Tuning a minibinder against Clostridium YopX, one mutation at a time

The starting design was a 90-residue minibinder that lay with its first strand paired along a strand of its target, the YopX protein from Clostridium. All the structures and binding outcomes here were computed, and none was measured.

Target sequence: MGFKLKFKLVDTKTNEVVDYINCSIAVADGTVQSFNRKCELEGTAVNAHLRPIQYANKDDINKKEIYQGFIVDRKGGVPGEEDIIGIVDFMECAWWIVNHKEQRAVPLFSKTAIDTIIGNIYKNKELYEVAGYE

Starting binder sequence: QSAAFVIQFNNVTVKELKKEQELFEKMFKKVLESHGIEVSESEVKKVFESIIKEAPKVVENGEEKVLSVLISIDGRNIVVIVNLKEEEEN

Structure prediction before any mutation:
């Protein structure tokens, strides 16, 4: 399985992950744009309210794609592999599941663990306190 | 050499790309122009001809649903990402 480069957008006014037919990012300044099938600029696609989030190159047990800021419930697959509920984030050149409240992090990629998406930091504020977002 | 722009199309089938090629080309041209990138219709058509040629190979392999190409237009490096979905069976 090869590396896949792709993104989703978060609309910061609605806290929804949105999936427009297209989106574009100017790397230098972070300008984000999207055009609909009528070749019109999307009403909420203007840069200040759309945040790109990157695919972590792993899917959960339900074959749902895990993106930056998603919250997963990890069950360890072998003795000694810890259970964790945490935020998926890219840090120190790798993808991690991070629980800030417990001050723990484990590598996202595991051959044996089972991950389930339970929410994301953008919409599910109640899960924020479990993971200790700071 | 790094990309200056990333342009992504989502939830597209190979059938849609072929049937609506001109629409995707128009949207792509609009995106490029909105970023100040000058592009000809010929350049846009060549990009999508290449995408349409490669897209069936990605879907037919079954494990990979992302087509990614690096192109150069108007002196700018652009990554074009096409997130392909499988055709629905009748």
């Amino acid at each position: 399985m090869g590396f896949k480069l792709k993104f989703k957008l978060v609309d910061t006014k609605t806290n929804e992950v949105v999936d427009y037919i297209n989106c574009s990012i100017a790397v230098a300044d972070g300008t984000v744009q999207s055009f609909n099938r009528k070749c019109e600029l999307e009403g909420t696609a203007v840069n200040a309210h759309l945040r790109p989030i990157q695919y972590a190159n792993k899917d959960d047990i339900n074959k749902k794609e895990i993106y930056q800021g998603f919250i997963v419930d990890r069950k360890g697959g072998v003795p000694g592999e810890e259970d964790i509920i945490g935020i998926v984030d890219f840090m120190e050149c790798a993808w991690w599941i991070v629980n800030h409240k417990e001050q723990r992090a484990v590598p996202l990629f595991s051959k044996t663990a089972i991950d389930t998406i339970i929410g994301n930091i953008y919409k599910n504020k109640e899960l924020y306190e479990v993971a200790g977002y700071e | 050499q790094s990309a200056a722009f990333v342009i992504q199309f989502n939830n597209v089938t190979v059938k849609e790309l072929k049937k609506e090629q001109e629409l995707f080309e128009k949207m792509f041209k609009k995106v490029l122009e909105s970023h100040g990138i000058e592009v000809s219709e010929s350049e846009v058509k060549k990009v999508f001809e290449s995408i349409i040629k490669e897209a069936p190979k990605v879907v037919e392999n079954g494990e990979e649903k992302v087509l990614s190409v690096l192109i150069s237009i108007d002196g700018r490096n652009i990554v074009v990402i096409v997130n392909l979905k499988e055709e629905e069976e009748n």

Binder residues A4, V6, Q8 and N10 made backbone hydrogen bonds with target V27, I25, C23 and I21, respectively. Beside this pairing, the binder's first helix ran across target I21, Q33, F35, R37 and C39, while its second and third strands covered the target stretch from K4 to F7. Each round put a mutation into the running best binder and compared the result with it.

Round 1 tried V6E. Binder V6 sat in the first strand, packed against target F7 and paired through its backbone with target I25. Predicted binding was much weaker, and no reliable bound pose emerged. Valine suits both a strand and an aromatic neighbor, so the likely problem was a charge placed in a greasy spot where it would have to shed water.

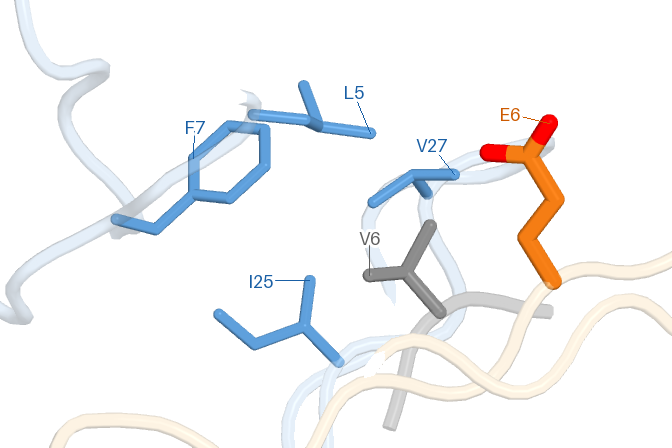
V6E is shown with target L5, F7, I25 and V27; in the close-ups, the old side chain is gray, the new one orange and target residues blue. The close-ups each come from a single predicted structure, whose polar contacts are dashed; the text counts only contacts that most of the models share.

Round 2 was F9Q, further along the same strand, where the phenylalanine rested against target N22. The calculation strongly disfavored it and could not place the binder with confidence. Glutamine might seem a natural partner for asparagine, but the ring probably supplied nonpolar bulk that a flexible amide could not replace.

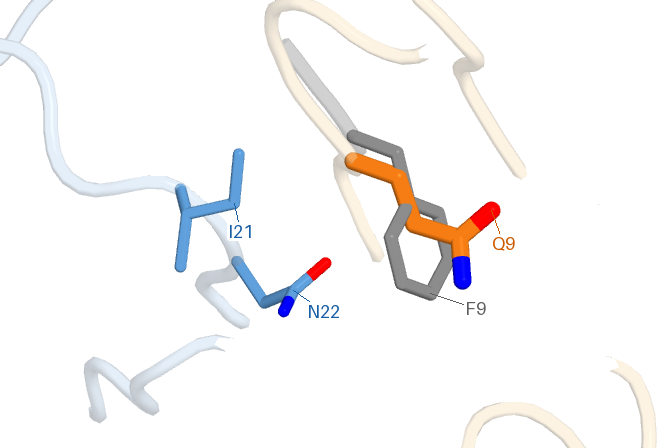
F9Q is shown with target I21 and N22.

In round 3, E60K reversed a charge in the binder's second helix, at a residue with no consistent target contact. It was predicted to be deleterious. The lysine found no steady partner either, and binder A4 picked up packing against target V27, so the contacts do not explain the loss. A longer-range charge effect is possible, since the nearby target face carried lysines.

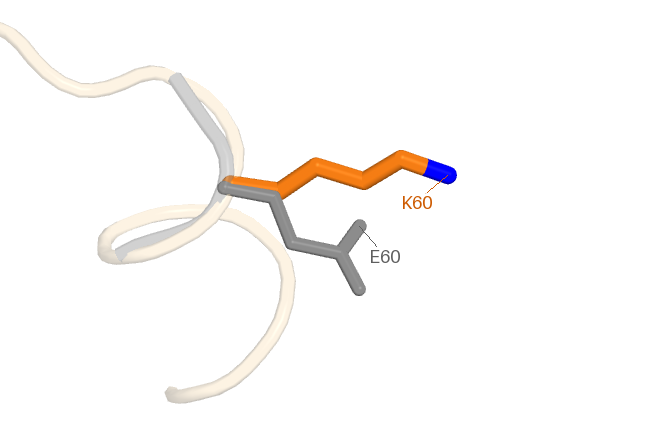
E60K is shown with no target residue near enough to draw.

Round 4 introduced N83V in the third strand, where the asparagine lay against target K6. This was predicted to be neutral. Valine packed on the same lysine, and binder A4 again touched target V27. Apparently the amide was dispensable, and a side chain of similar size could do the job. The binder kept N83.

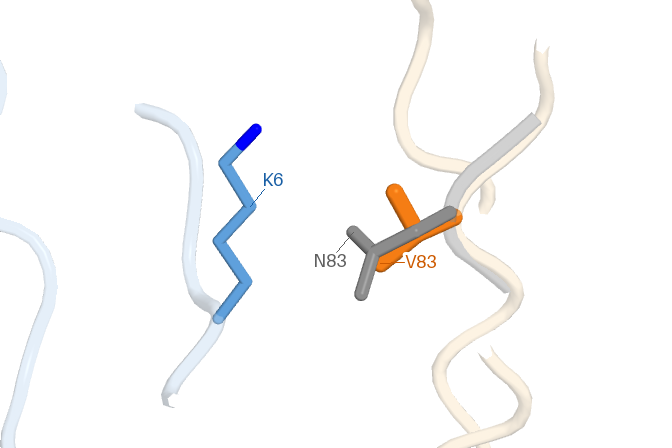
N83V is shown with target K6.

Round 5 tested E20Q in the first helix, at a glutamate that formed a salt bridge with target R37. Predicted binding was essentially unchanged. Glutamine hydrogen-bonded to the same arginine, and the backbone of binder S34 gained a hydrogen bond to target Q33. A neutral polar partner seemed to be enough, perhaps because binder E16 also offered the arginine a negative charge. The mutation was not kept.

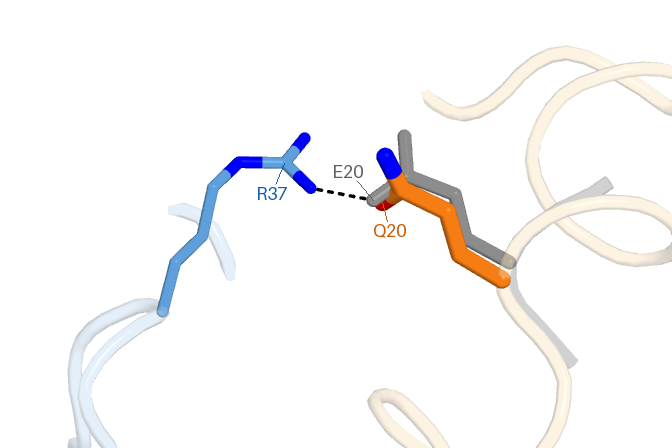
E20Q is shown with target R37.

Round 6 made S34V near the end of that helix, where the serine hydrogen-bonded to target Q33 and packed on target F35. The variant was far inferior by the score, with no trustworthy pose to inspect. Valine lacks the hydroxyl, but it is also bulkier and its branched shape sits poorly in helices, so crowding or a disturbed helix could be responsible as well.

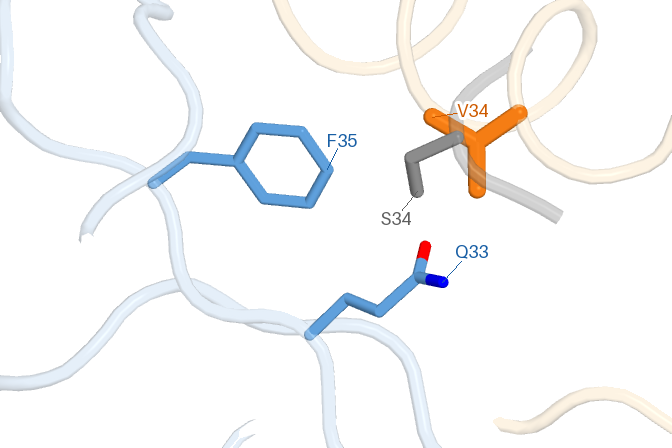
S34V is shown with target Q33 and F35.

Round 7 used N83Y, again replacing the asparagine that touched target K6. This was expected to reduce affinity sharply, and the modelled complex became unreliable. Since valine had been tolerated here, size was a likelier cause than loss of the amide. There may have been no room for a ring.

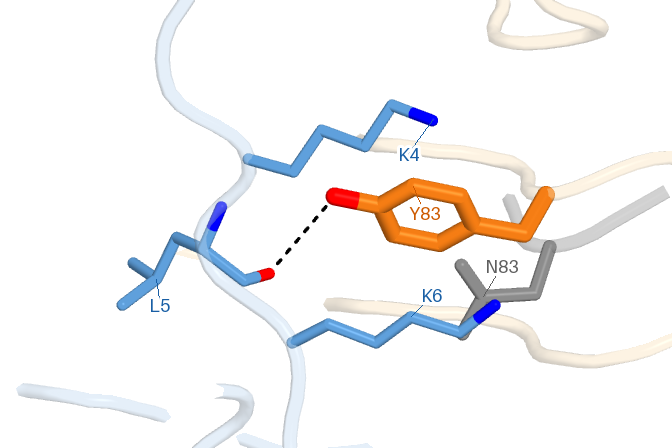
N83Y is shown with target K4, L5 and K6.

Round 8 tried L23A, shortening a first-helix leucine that packed against target R37. Predicted binding was stronger, and this became the running best. The alanine only grazed target K38 and C39, but the interface shifted around it. Binder F5 added packing on target S24 and I25, and binder F9 reached target C39. Binder V31 left target F35, and the hydrogen bonds from binder S34 to target Q33 and from binder H35 to target S24 disappeared.

Removing bulk probably let the binder settle into a better fit, with its aromatic rings more fully engaged. The result also suggested that the serine's hydrogen bond was not essential, and so might not account for the S34V outcome.

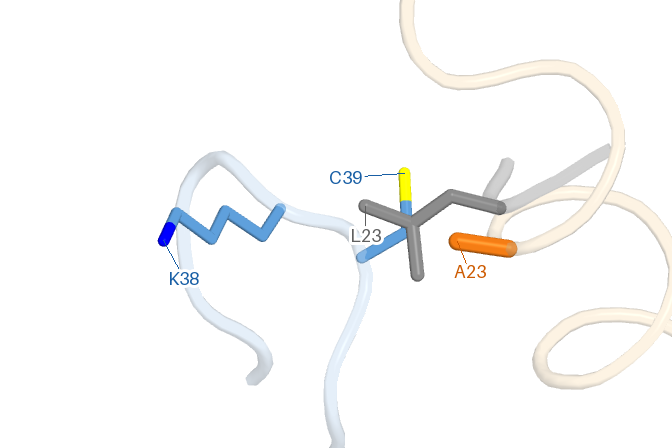
L23A is shown with target K38 and C39, with the old binder laid onto the new pose.

Round 9 put F9Q into the L23A background, where the ring now packed on target F35 and C39. Once more it was predicted to be strongly deleterious. Glutamine only brushed target N22 and C39. Binder F5 lost target S24, binder I7 lost target F35, and the salt bridge between binder E16 and target R37 broke. New contacts, including those of binder V66 and N83 with target K6, did not compensate. The ring appeared to steady the strand against a hydrophobic patch.

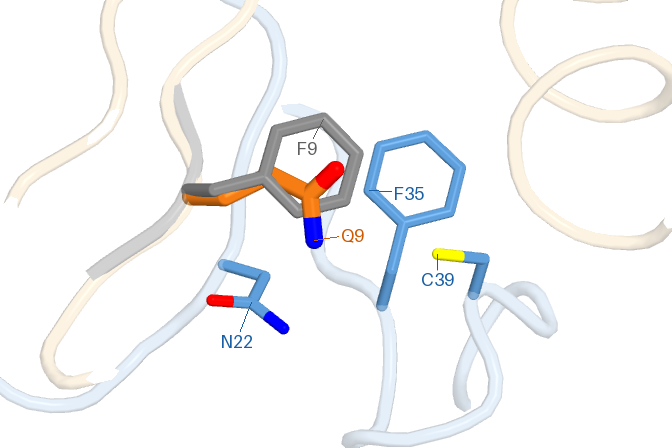
F9Q is shown with target N22, F35 and C39.

Round 10 added a hydroxyl with F5Y, at a first-strand ring that lay across target S24, I25 and A26. The calculation disfavored it. Tyrosine held on to target A26 alone, while binder F9 lost target C39, binder E20 lost target K38, and binder V31 moved from target L41 back to F35. Hydrogen bonds formed from binder S34 to target Q33 and from binder K30 to the backbone of target C39. The hydroxyl may not have fitted the snug position of the ring, pushing the binder partway back toward its starting arrangement.

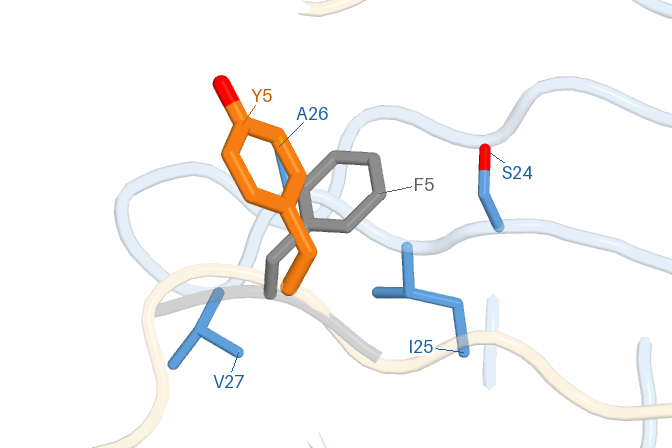
F5Y is shown with target S24, I25, A26 and V27.

In round 11, K30I replaced a first-helix lysine that leaned on target L41. Predicted binding was far weaker. Isoleucine made no lasting target contact, binder I7 and F9 both came off target F35, and binder F9 and M27 shifted toward target N22. Lysine can pack with its long carbon chain while leaving its charge in water, and the shorter, branched isoleucine probably lacked that reach despite being more hydrophobic.

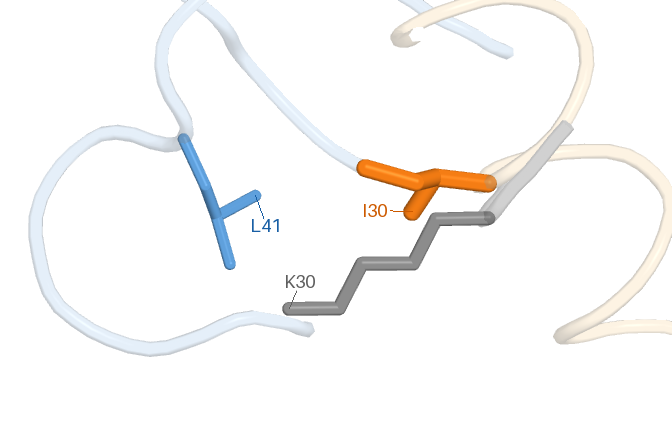
K30I is shown with target L41.

Round 12 tested V6H, at the valine that packed on target F7 and paired with target I25. It scored far below the running best and gave no dependable pose. Glutamate and histidine differ in charge and shape, but both are larger and more polar than valine, which suggested a site suited to a compact hydrophobic residue.

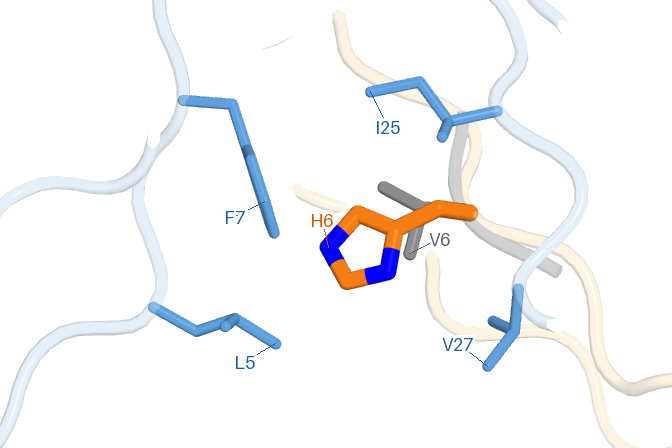
V6H is shown with target L5, F7, I25 and V27.

Round 13 made V66L in the second strand, where the valine had only marginal contact with target K4, L5 and K6. This was expected to enhance affinity, and L23A/V66L became the running best. Leucine packed against target K4 and K6 with no other contact changes. Its extra length likely closed a small gap to the nonpolar stems of those lysines.

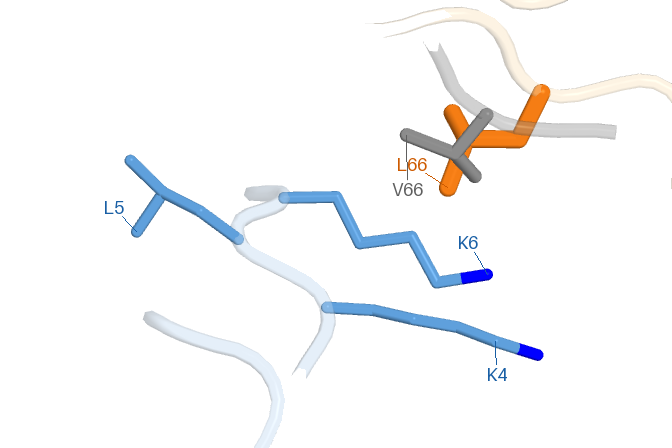
V66L is shown with target K4, L5 and K6.

Round 14 was Q8L. This first-strand glutamine packed on target F7, hydrogen-bonded to that residue's backbone, and paired through its own backbone with target C23. The calculation heavily disfavored the change. Leucine preserved the pairing and packed on target C23, but the interactions with target F7 were gone, and binder I81 lost target K6. The amide had probably satisfied a backbone group that leucine left without a partner.

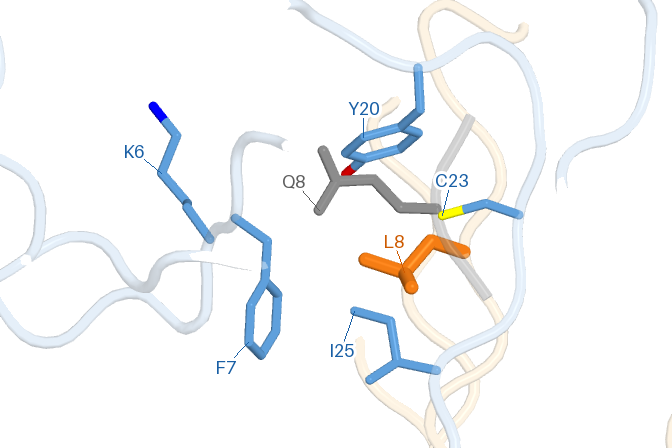
Q8L is shown with target K6, F7, Y20, C23 and I25.

Round 15 placed F5Y in the double mutant, where the phenylalanine still spanned target S24, I25 and A26. It was again inferior by the score. Tyrosine touched only target A26, and the contacts of binder F9, E20 and K30 with target C39, K38 and L41, respectively, were lost. The original hydrogen bonds of binder S34 and H35 returned, as did binder V31's packing on target F35. This supported the idea that the hydroxyl undid the fit gained with L23A.

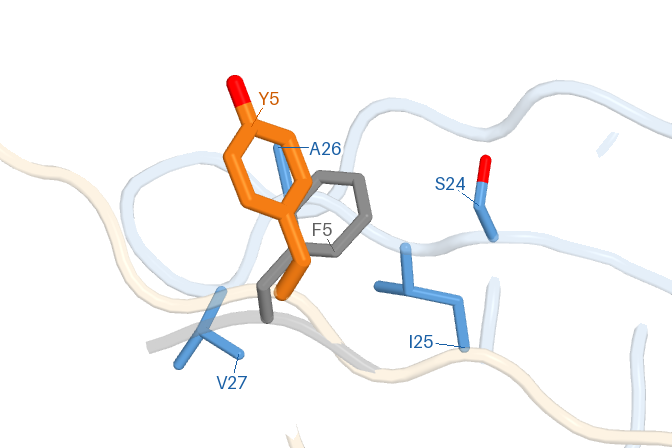
F5Y in the double mutant is shown with target S24, I25, A26 and V27.

Round 16 applied F9Q to the same background, with the ring packed on target F35 and C39. A large drop in affinity was predicted. Glutamine retained target F35 but not C39, which binder F24 now touched. Binder N10 lost target D19, and binder I81 lost target K6. With the same outcome in every background, the nonpolar bulk at this position seemed important whichever residues it faced.

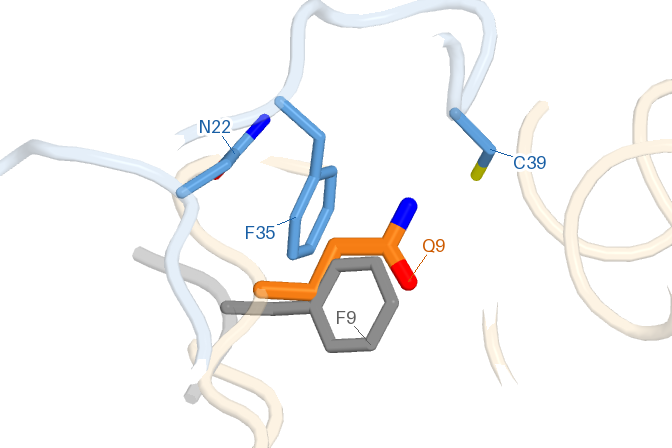
F9Q in the double mutant is shown with target N22, F35 and C39.

The best design overall was L23A/V66L, which had a confidently modelled interface and far stronger predicted binding than the start.

Final binder sequence: QSAAFVIQFNNVTVKELKKEQEAFEKMFKKVLESHGIEVSESEVKKVFESIIKEAPKVVENGEEKLLSVLISIDGRNIVVIVNLKEEEEN

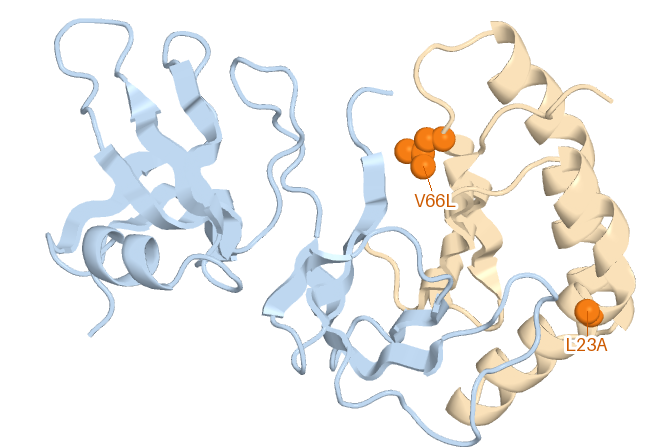
The whole final complex is shown with the target pale blue, the binder pale orange and the side chains that differ from the start as orange spheres.

For this target, the predictions favored a binder strand paired along target C23 to V27, with specific side chains on it. These were phenylalanine at binder position 5 over target S24 to A26, a compact hydrophobic residue at 6 against target F7, glutamine at 8 to bond with that residue's backbone, and phenylalanine at 9 on target F35 and C39. They disfavored added polarity at binder positions 5, 6 and 9, and loss of the amide at 8.

Around that strand, the predictions favored a small residue at binder position 23, a long lysine at 30 reaching target L41, and leucine at 66 against target K4 and K6. Binder position 20 accepted glutamate or glutamine, and 83 accepted asparagine or valine, at least in the starting pose. The changes they argued against were branched side chains at binder positions 30 and 34, a large ring at 83, and lysine in place of glutamate at 60.